The target is the hydrogenase maturation factor HypA from Gammaproteobacteria.

Target sequence: MHELSLCRALIDQLQQQAAVSGFSRVTQIWLEVGVLAAVVPEAMQFGFEAASHGTLAQGAQLHIIRLPAEAYCRACGVKTDIQQRYQPCPHCGEFQLEVVSGETLSVRELEVE

Starting nanobody, with both chains numbered sequentially as shown: QVQLQESGGGLVQAGGSLRLSCAASGSISIYYRLGWYRQAPGKQRELVAHSYKDGSLEYADSVKGRFTISRDNAKNTVYLQMNSLKPEDTAVYYCNAMLQVTENLFIHYWGQGTQVTVSS

Predicted starting complex, target first:
């Protein structure tokens, strides 16, 4: 499952950060997820519970923050929110959108012990 | 392992004063924000005071004019001076340090808490 693999990568990132930042347990995680990152929040929650077992993040609360995606239209110069990577510009209708943000998944904030 | 240890809590009469200390295991100058929070039984943890790296301070409305947050970088310690204490100030007080790892990643470290009880 795509989300399970992302959860395993997240746990690896937390373990690496723990060595650098001096903590041994994670109690809460705020994860920013762009709408174009192709992530289902409910599957992410389920995958996180499975992946975190036996790790520093076992029992941690995962908070998912959905971020809007933005694109710049090269035809009319408008920056606009988008829901799909390949859609027409909502302002002018041309297929000239260049994605600026909303494709990433990243840890924003941790509570640790 | 980063550690924050609170001390200075106890029982005090209404109108009295206490000074809480939070000793950090390393330099406190690295934190973007240091602060005190409190939690009374049956309530959510709430902000009491913040001290930002740039020197700005922030207080909850309920403690303004009575409580003062301060730092001693040489001793790696954060203080909360609490004056004119009220029974409503009764709570476990927690030290919090917020580290900014990157522009987009923040880590919160919490102490274990110290009990403050204000009797009427």

Every structure and every outcome in this talk was computed, not measured: each edit was judged by comparing the interface scores that a structure prediction model gave before and after it.

## Candidate 1: Y109L

We begin in the binder's third loop, CDR3. Tyr109 used its side chain to hydrogen-bond to the backbone of the target's Ser21, and it lay against the target's Phe23 and Val112. The edit put leucine there. The predicted effect was strongly negative, and the template stayed as it was. The model did not settle on a reliable placement for Leu109, so there were no new contacts to read. Leucine cannot make the tyrosine's hydrogen bond, which may have contributed.

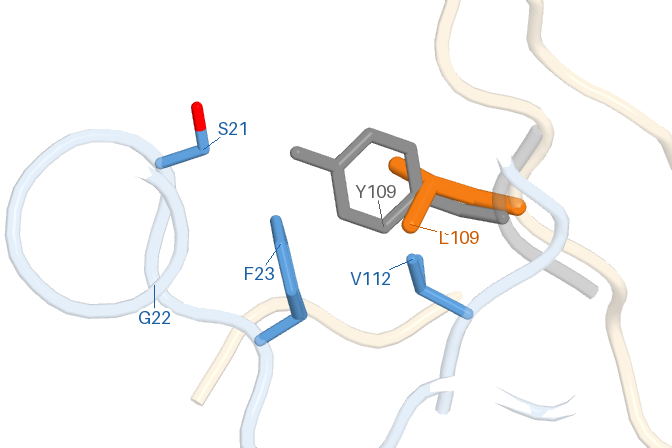
Close-up of Y109L, with the old side chain in gray, the new one in orange and the target's Ser21, Gly22, Phe23 and Val112 in blue. Dashes in these pictures mark polar contacts in a single prediction; the discussion ignores those that don't recur across predictions.

## Candidate 2: I107D

Two positions earlier in CDR3, Ile107 sat against the target's Gln17, Phe23, Leu110 and Val112, a mostly greasy patch. The edit replaced it with aspartate. This candidate ranked far lower than the template, which was kept. Again the model gave no dependable position for the new residue. The likely reason is charge: aspartate is negative, and the surface around Phe23, Leu110 and Val112 offers little to compensate for it.

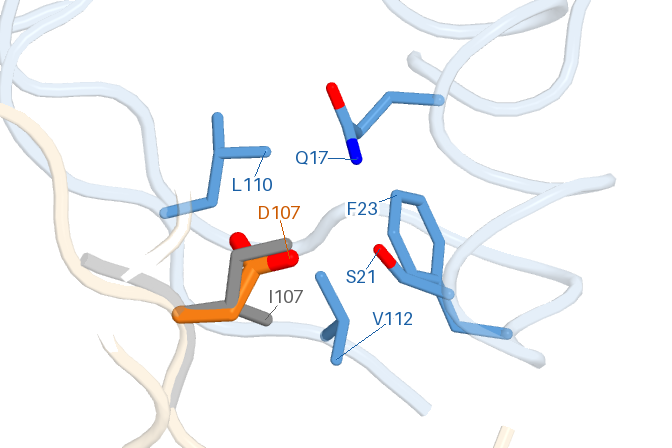
Close-up of I107D, laid onto the earlier design's pose, with the target's Gln17, Ser21, Phe23, Leu110 and Val112.

## Candidate 3: Y31F/F106Y

Two edits came together here. Tyr31, in CDR1, had no steady contact with the target. Phe106, in CDR3, paired through its backbone with the backbone of the target's Arg108 and Leu110. The modelled interaction got stronger, and both edits were carried into the template. Phe31 still had no steady contact, and Tyr106 kept the same backbone pairing. The one addition was the binder's Gln1, which now rested against the target's Phe23. These contacts don't explain the gain, and the pair of edits was not separated.

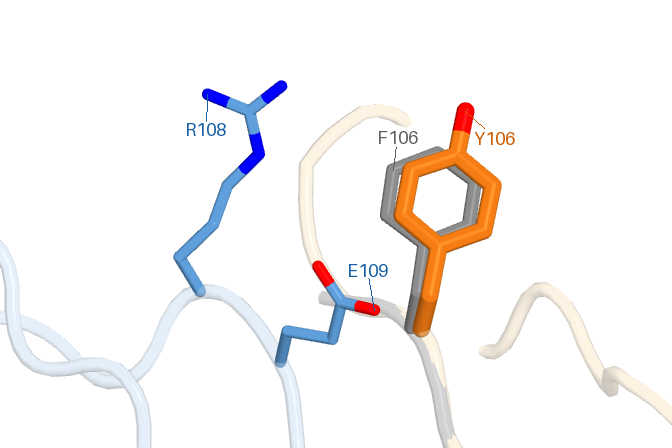
Close-up of F106Y, with the target's Arg108 and Glu109.

## Candidate 4: Y109H

Back at position 109, Tyr109 still held its hydrogen bond to the backbone of the target's Ser21 and its contact with Val112. The edit was histidine. It was predicted to destabilize the complex by a large margin, so the template kept its tyrosine. No trustworthy placement of His109 emerged. Histidine is smaller and more polar than tyrosine, but without a pose the cause stays open.

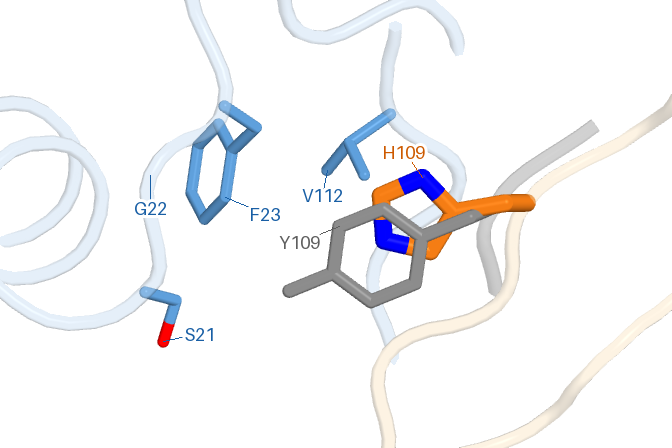
Close-up of Y109H, with the target's Ser21, Gly22, Phe23 and Val112.

## Candidate 5: I107V

Ile107 now touched the target's Phe23, Leu110 and Val112. Valine is the same kind of side chain, one carbon shorter. Predicted affinity fell, and isoleucine stayed in the template. Val107 kept all three contacts. Nearby, the binder's Asn104 gained a backbone hydrogen bond to the target's Arg108, Leu105 reached Gln17 and Tyr106 reached Arg108, while Gln1 lost Phe23. The gains did not make up for the change, perhaps because the smaller side chain filled the greasy patch less well.

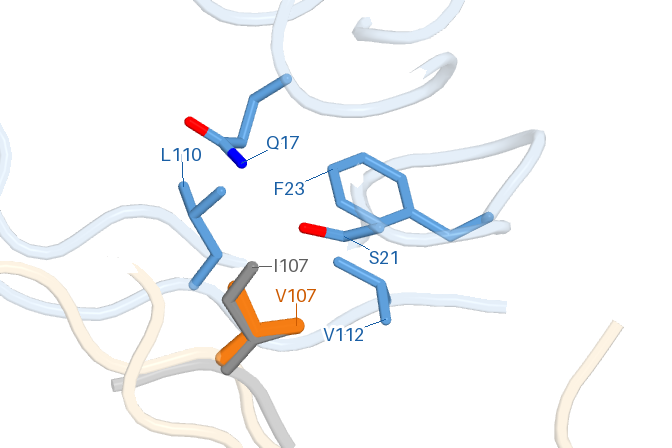
Close-up of I107V, with the target's Gln17, Ser21, Phe23, Leu110 and Val112.

## Candidate 6: V101I

Val101, near the start of CDR3, only grazed the target's Gln17 and Ser21. The edit, isoleucine, added a single carbon. The candidate ranked far below the template, which did not change. The model could not place Ile101 reliably, so the contacts say nothing about why. One possibility is that the spot had no room for a larger side chain.

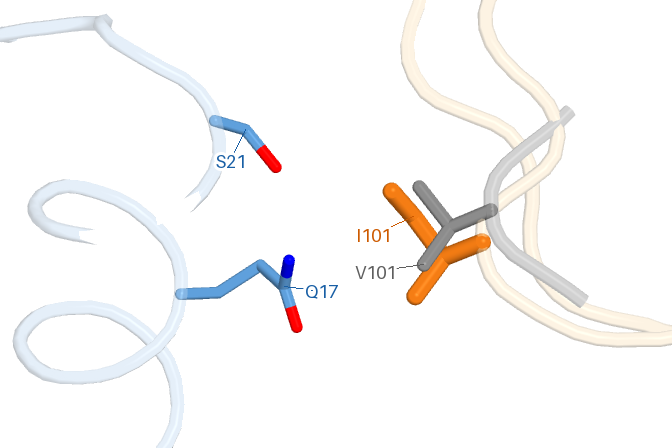
Close-up of V101I, with the target's Gln17 and Ser21.

## Candidate 7: H108R

His108 sat in CDR3 opposite acidic residues of the target. It hydrogen-bonded to Glu109, lay against Glu109 and Glu111, and paired through its backbone with Leu110 and Val112. The edit was arginine. The predicted effect was positive, and Arg108 joined the template. The backbone pairing was unchanged, while the new side chain formed a salt bridge with the target's Glu109 and also covered Trp30. Arginine's positive charge beside a negative glutamate is the probable reason.

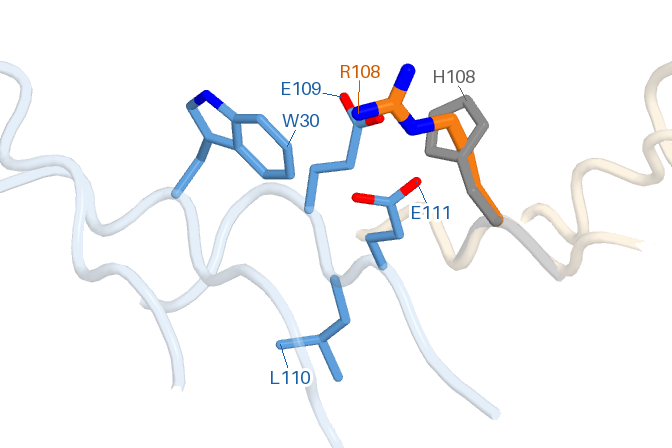
Close-up of H108R, with the target's Trp30, Glu109, Leu110 and Glu111.

## Candidate 8: Y109M

Tyr109 was still bonded to the backbone of the target's Ser21 and resting on Val112. The edit was methionine, which is long, flexible and greasy. The modelled interaction was about as strong as before, and the template kept tyrosine. Met109 lost the hydrogen bond but held on to Val112. Meanwhile the binder's Arg108 added a salt bridge with the target's Glu111, and Gln1 touched Gly22. Those gains may have offset the lost bond. They also suggest that losing this bond need not be ruinous by itself.

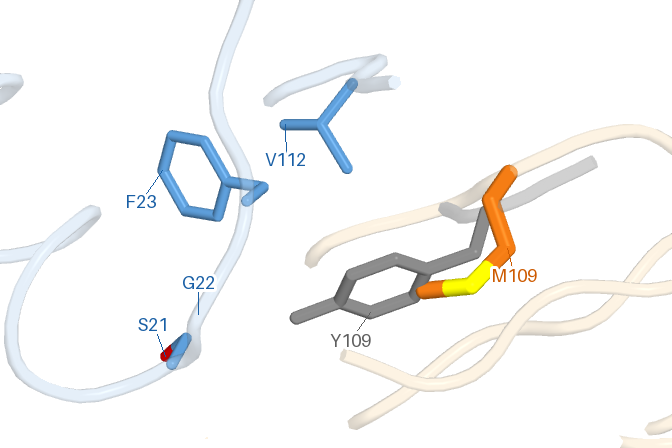
Close-up of Y109M, with the target's Ser21, Gly22, Phe23 and Val112.

## Candidate 9: L99Q/Y109R

This candidate joined two edits. Leu99, at the base of CDR3, skimmed the target's Ser21 and was changed to glutamine. Tyr109, with its Ser21 bond and Val112 contact, was changed to arginine. The candidate ranked level with the template, and neither edit was carried forward. Gln99 skimmed Ser21 just as leucine had. Arg109 reproduced both of the tyrosine's contacts, and the binder's Arg108 again reached Glu111 with a salt bridge. Arginine is long enough to stand in for tyrosine here, which fits the tie, though the two edits were never tested apart.

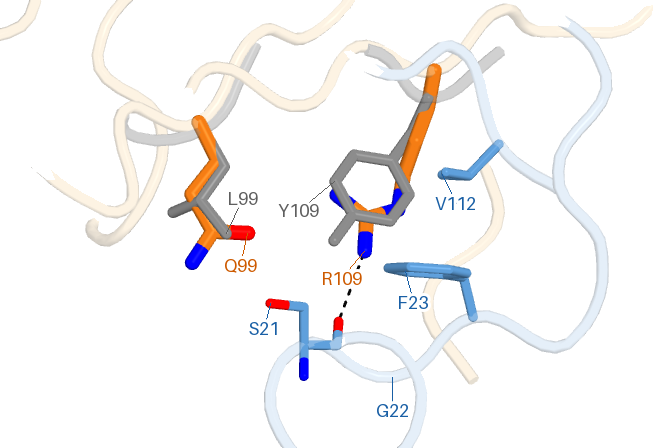
Close-up of Y109R and L99Q, with the target's Ser21, Gly22, Phe23 and Val112.

## Candidate 10: L105W/Y106E

Another pair, on neighboring CDR3 residues. Leu105 rested on the target's Val107 and became tryptophan. Tyr106 paired through its backbone with Arg108 and Leu110, touched Glu109, and became glutamate. Together they were predicted to destabilize the complex severely, and the template was unchanged. Neither new residue had a dependable placement. Putting a negative glutamate near the target's Glu109 may have caused repulsion, but the result can't be assigned to either edit.

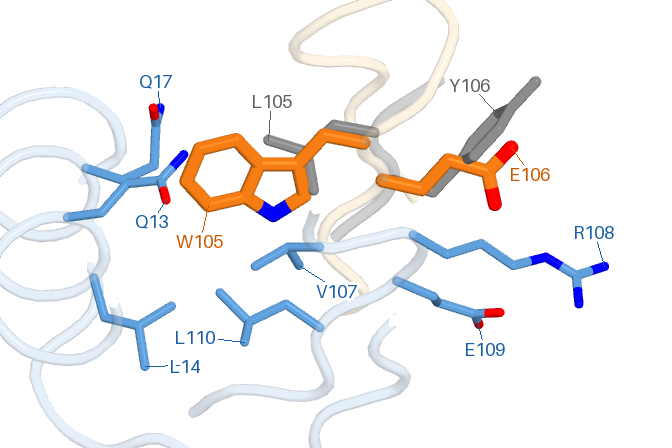
Close-up of L105W and Y106E, with the target's Gln13, Leu14, Gln17, Val107, Arg108, Glu109 and Leu110.

## Candidate 11: I107Y

Ile107 was again in contact with the target's Gln17, Phe23, Leu110 and Val112. The edit was tyrosine, larger and with a polar hydroxyl. Predicted affinity dropped, and isoleucine stayed. Tyr107 made a hydrogen bond to Ser21 and touched Ser21, Phe23 and Leu110, but gave up Gln17 and Val112. Around it, Tyr109 lost its bond to Ser21 and the binder's Val2 lost its backbone pairing with Gly22, although Arg108 gained contact with Glu111. The bulkier side chain probably disturbed its neighbors.

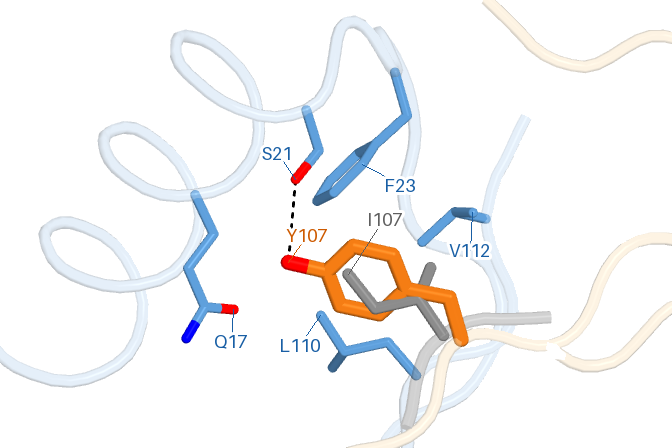
Close-up of I107Y, with the target's Gln17, Ser21, Phe23, Leu110 and Val112.

## Candidate 12: L105F

Leu105 had a single contact, the target's Val107. The edit was phenylalanine. It was predicted to stabilize the complex, and Phe105 entered the template. The new ring covered Gln17, Val107, Glu109 and Leu110, and the binder's Tyr109 also regained contact with Phe23. A larger, flat, greasy side chain covering more of the target is the likely reason.

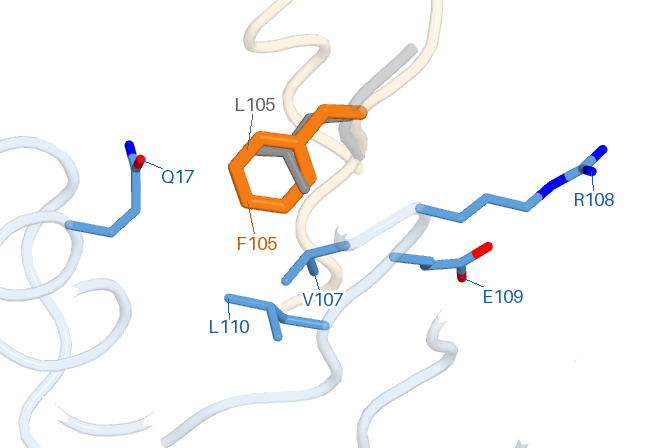
Close-up of L105F, with the target's Gln17, Val107, Arg108, Glu109 and Leu110.

## Candidate 13: Y106F

Tyr106 paired through its backbone with the target's Arg108 and Leu110. The edit removed only its hydroxyl, restoring the phenylalanine of the starting design. The predicted effect was close to nil, and the template kept tyrosine. The backbone pairing was the same with either residue. That is a plausible reason for the tie, since the edit altered only the side chain.

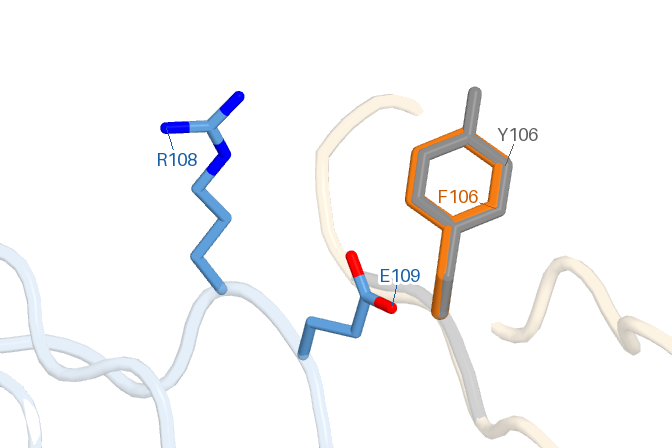
Close-up of Y106F, with the target's Arg108 and Glu109.

## Candidate 14: F105L/I107T

Here Phe105, resting on the target's Gln17, Val107, Glu109 and Leu110, went back to leucine, and Ile107, on Gln17, Phe23, Leu110 and Val112, became threonine. The modelled interaction became much weaker, and neither edit was kept. Leu105 held only Gln17 and Val107, and Thr107 only Leu110 and Val112. The binder's Gln1 lost Phe23 and its bond to the backbone of Ser24, and Val2 lost its pairing with Gly22. Leucine alone would simply have restored the previous template, a plain step down rather than a large one, so the smaller, more polar threonine probably added to the fall.

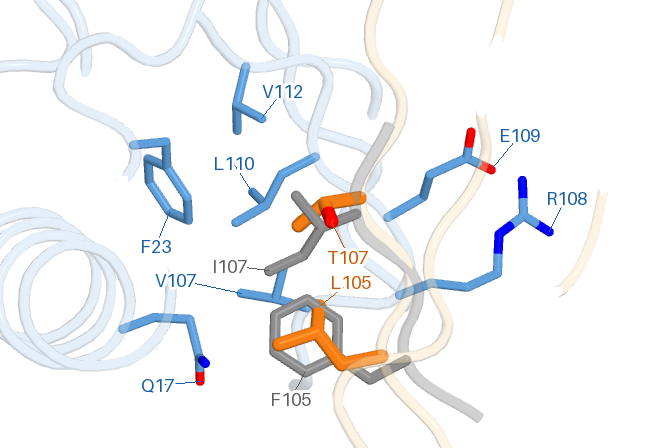
Close-up of F105L and I107T, with the target's Gln17, Phe23, Val107, Arg108, Glu109, Leu110 and Val112.

## Candidate 15: R108M

The binder's Arg108 held its salt bridge with the target's Glu109, covered Trp30, and paired through its backbone with Leu110 and Val112. The edit was methionine, long but uncharged. The candidate ranked lower, and arginine stayed. Met108 kept the backbone pairing, but its side chain had no contact of its own, and Phe105 lost touch with Glu109. Losing the positive charge opposite Glu109 is the simplest explanation.

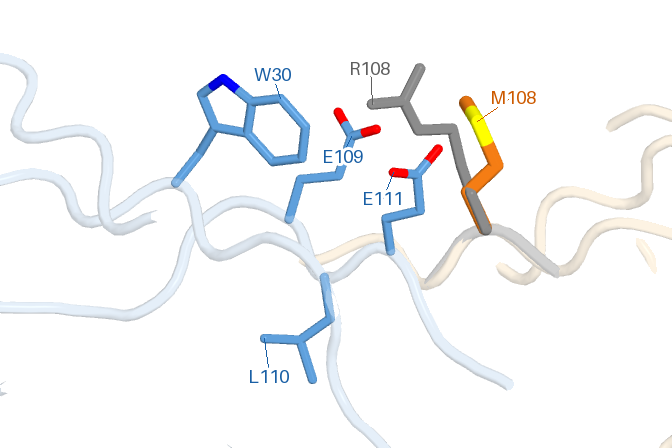
Close-up of R108M, with the target's Trp30, Glu109, Leu110 and Glu111.

## Candidate 16: R108F

The same arginine, with the same contacts, was next changed to phenylalanine. The predicted effect was negative and large, and the template was left alone. Phe108 kept the backbone pairing and lay against the target's Glu109 and Glu111, but the salt bridge and the Trp30 contact were gone, as was Phe105's contact with Glu109. A neutral, greasy ring is probably a poor partner for two acidic side chains.

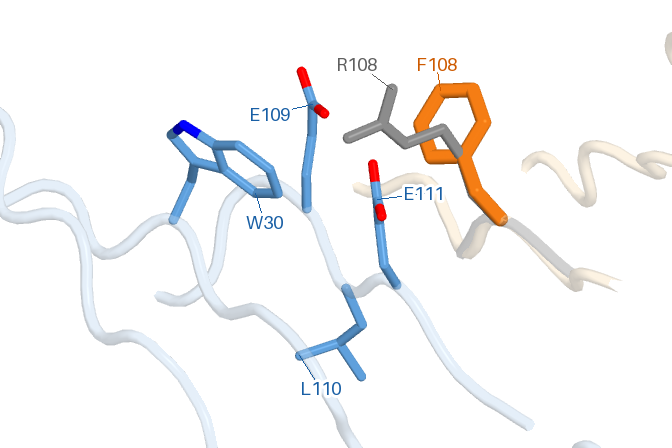
Close-up of R108F, with the target's Trp30, Glu109, Leu110 and Glu111.

## Candidate 17: Y109E

Tyr109 now had its bond to the backbone of the target's Ser21 and contacts with Phe23 and Val112. The edit was glutamate. Predicted affinity went down, and tyrosine remained. Glu109 just grazed Val112. Gln1 lost its bond to Ser24, Val2 its pairing with Gly22, and Phe105 its contact with Glu109, though Tyr106 reached Glu109 and Arg108 reached Glu111. A short, negative side chain seems ill suited to covering Phe23 and Val112.

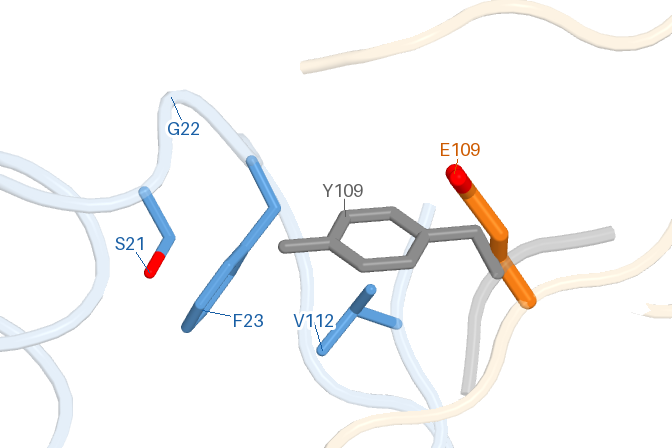
Close-up of Y109E, with the target's Ser21, Gly22, Phe23 and Val112.

## Candidate 18: Y109S

From the same tyrosine and the same contacts, the edit was serine. The model expected a weaker complex, and the template did not change. Ser109 scarcely met Val112 and lost the bond to Ser21. The binder's Val2 shifted its backbone pairing from Gly22 to Ser21 and touched Ser21 and Phe23, while Gln1 lost both Phe23 and Ser24. Serine is probably too small to fill the tyrosine's place.

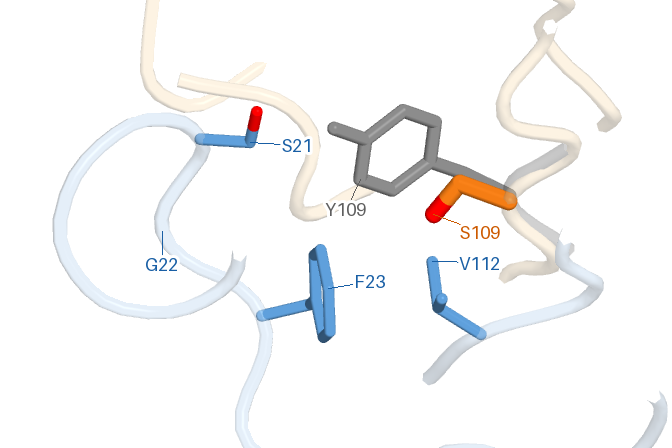
Close-up of Y109S, with the target's Ser21, Gly22, Phe23 and Val112.

## Candidate 19: F105K

Phe105 covered the target's Gln17, Val107, Glu109 and Leu110. The edit was lysine, long and positively charged. It ranked below the template, and phenylalanine was kept. Lys105 made only glancing contact with Gln13, Ser106, Val107 and Arg108, although the neighboring Tyr106 gained Glu109. A flexible charged chain likely covers this surface less well than an aromatic ring.

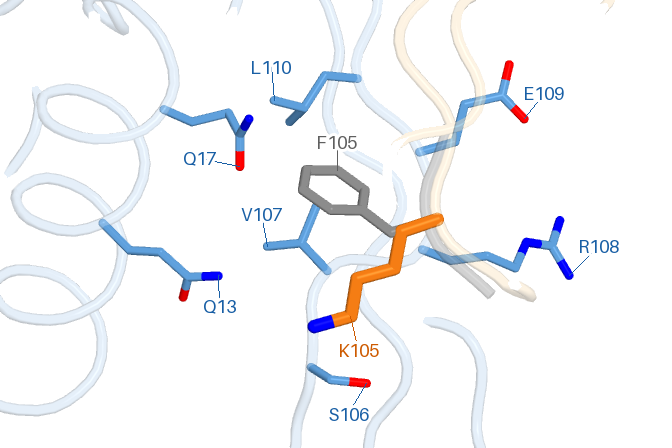
Close-up of F105K, with the target's Gln13, Gln17, Ser106, Val107, Arg108, Glu109 and Leu110.

## The best design

The overall best was the template set by candidate 12. It carried Y31F, F106Y, H108R and L105F, and it ranked far above the starting design.

Final sequence: QVQLQESGGGLVQAGGSLRLSCAASGSISIFYRLGWYRQAPGKQRELVAHSYKDGSLEYADSVKGRFTISRDNAKNTVYLQMNSLKPEDTAVYYCNAMLQVTENFYIRYWGQGTQVTVSS

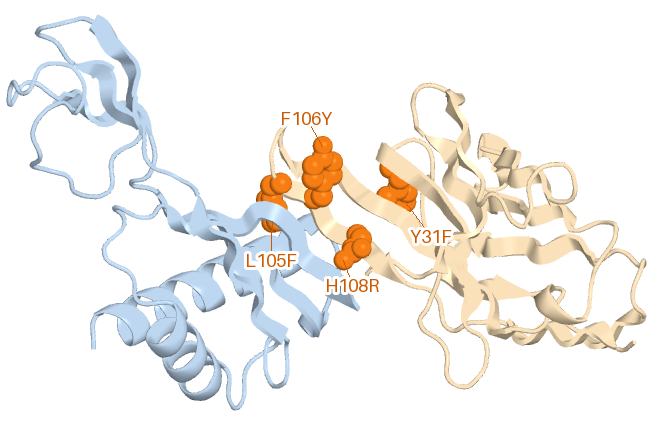
The whole final complex, with the target in pale blue, the binder in pale orange and the side chains that differ from the start as orange spheres.

## What this target wants from a binder

The predictions favor a CDR3 that runs along the target's strand from Val107 to Val112, with each side chain matched to its neighbors.

Position 107 faces Gln17, Phe23, Leu110 and Val112, and isoleucine served best. Valine and tyrosine ranked lower and aspartate far lower; threonine also appeared in a much weaker candidate, alongside a second edit. Keep this residue greasy and of isoleucine's size.

Position 108 faces Glu109 and Glu111 and favors a positive charge. Arginine improved on histidine, while methionine and phenylalanine lost ground. Position 105 favors a broad aromatic: phenylalanine ranked above leucine and lysine. Tryptophan was tried only beside Y106E, so it remains unjudged.

Position 109 wants reach. Tyrosine held its place, methionine tied, and arginine tied alongside L99Q. Serine and glutamate fell short, and leucine and histidine did much worse, for reasons the contacts leave unclear. At position 106 the backbone does the pairing, and tyrosine and phenylalanine ranked alike; glutamate there is doubtful, having been tried only with L105W. Val101 is best left alone, since even one added carbon was predicted to cost a great deal.

At the edge, the binder's Gln1 and Val2 add contacts with Gly22, Phe23 and Ser24, and several weaker candidates lost some of them. The predictions therefore favor edits in CDR3 that leave this edge undisturbed.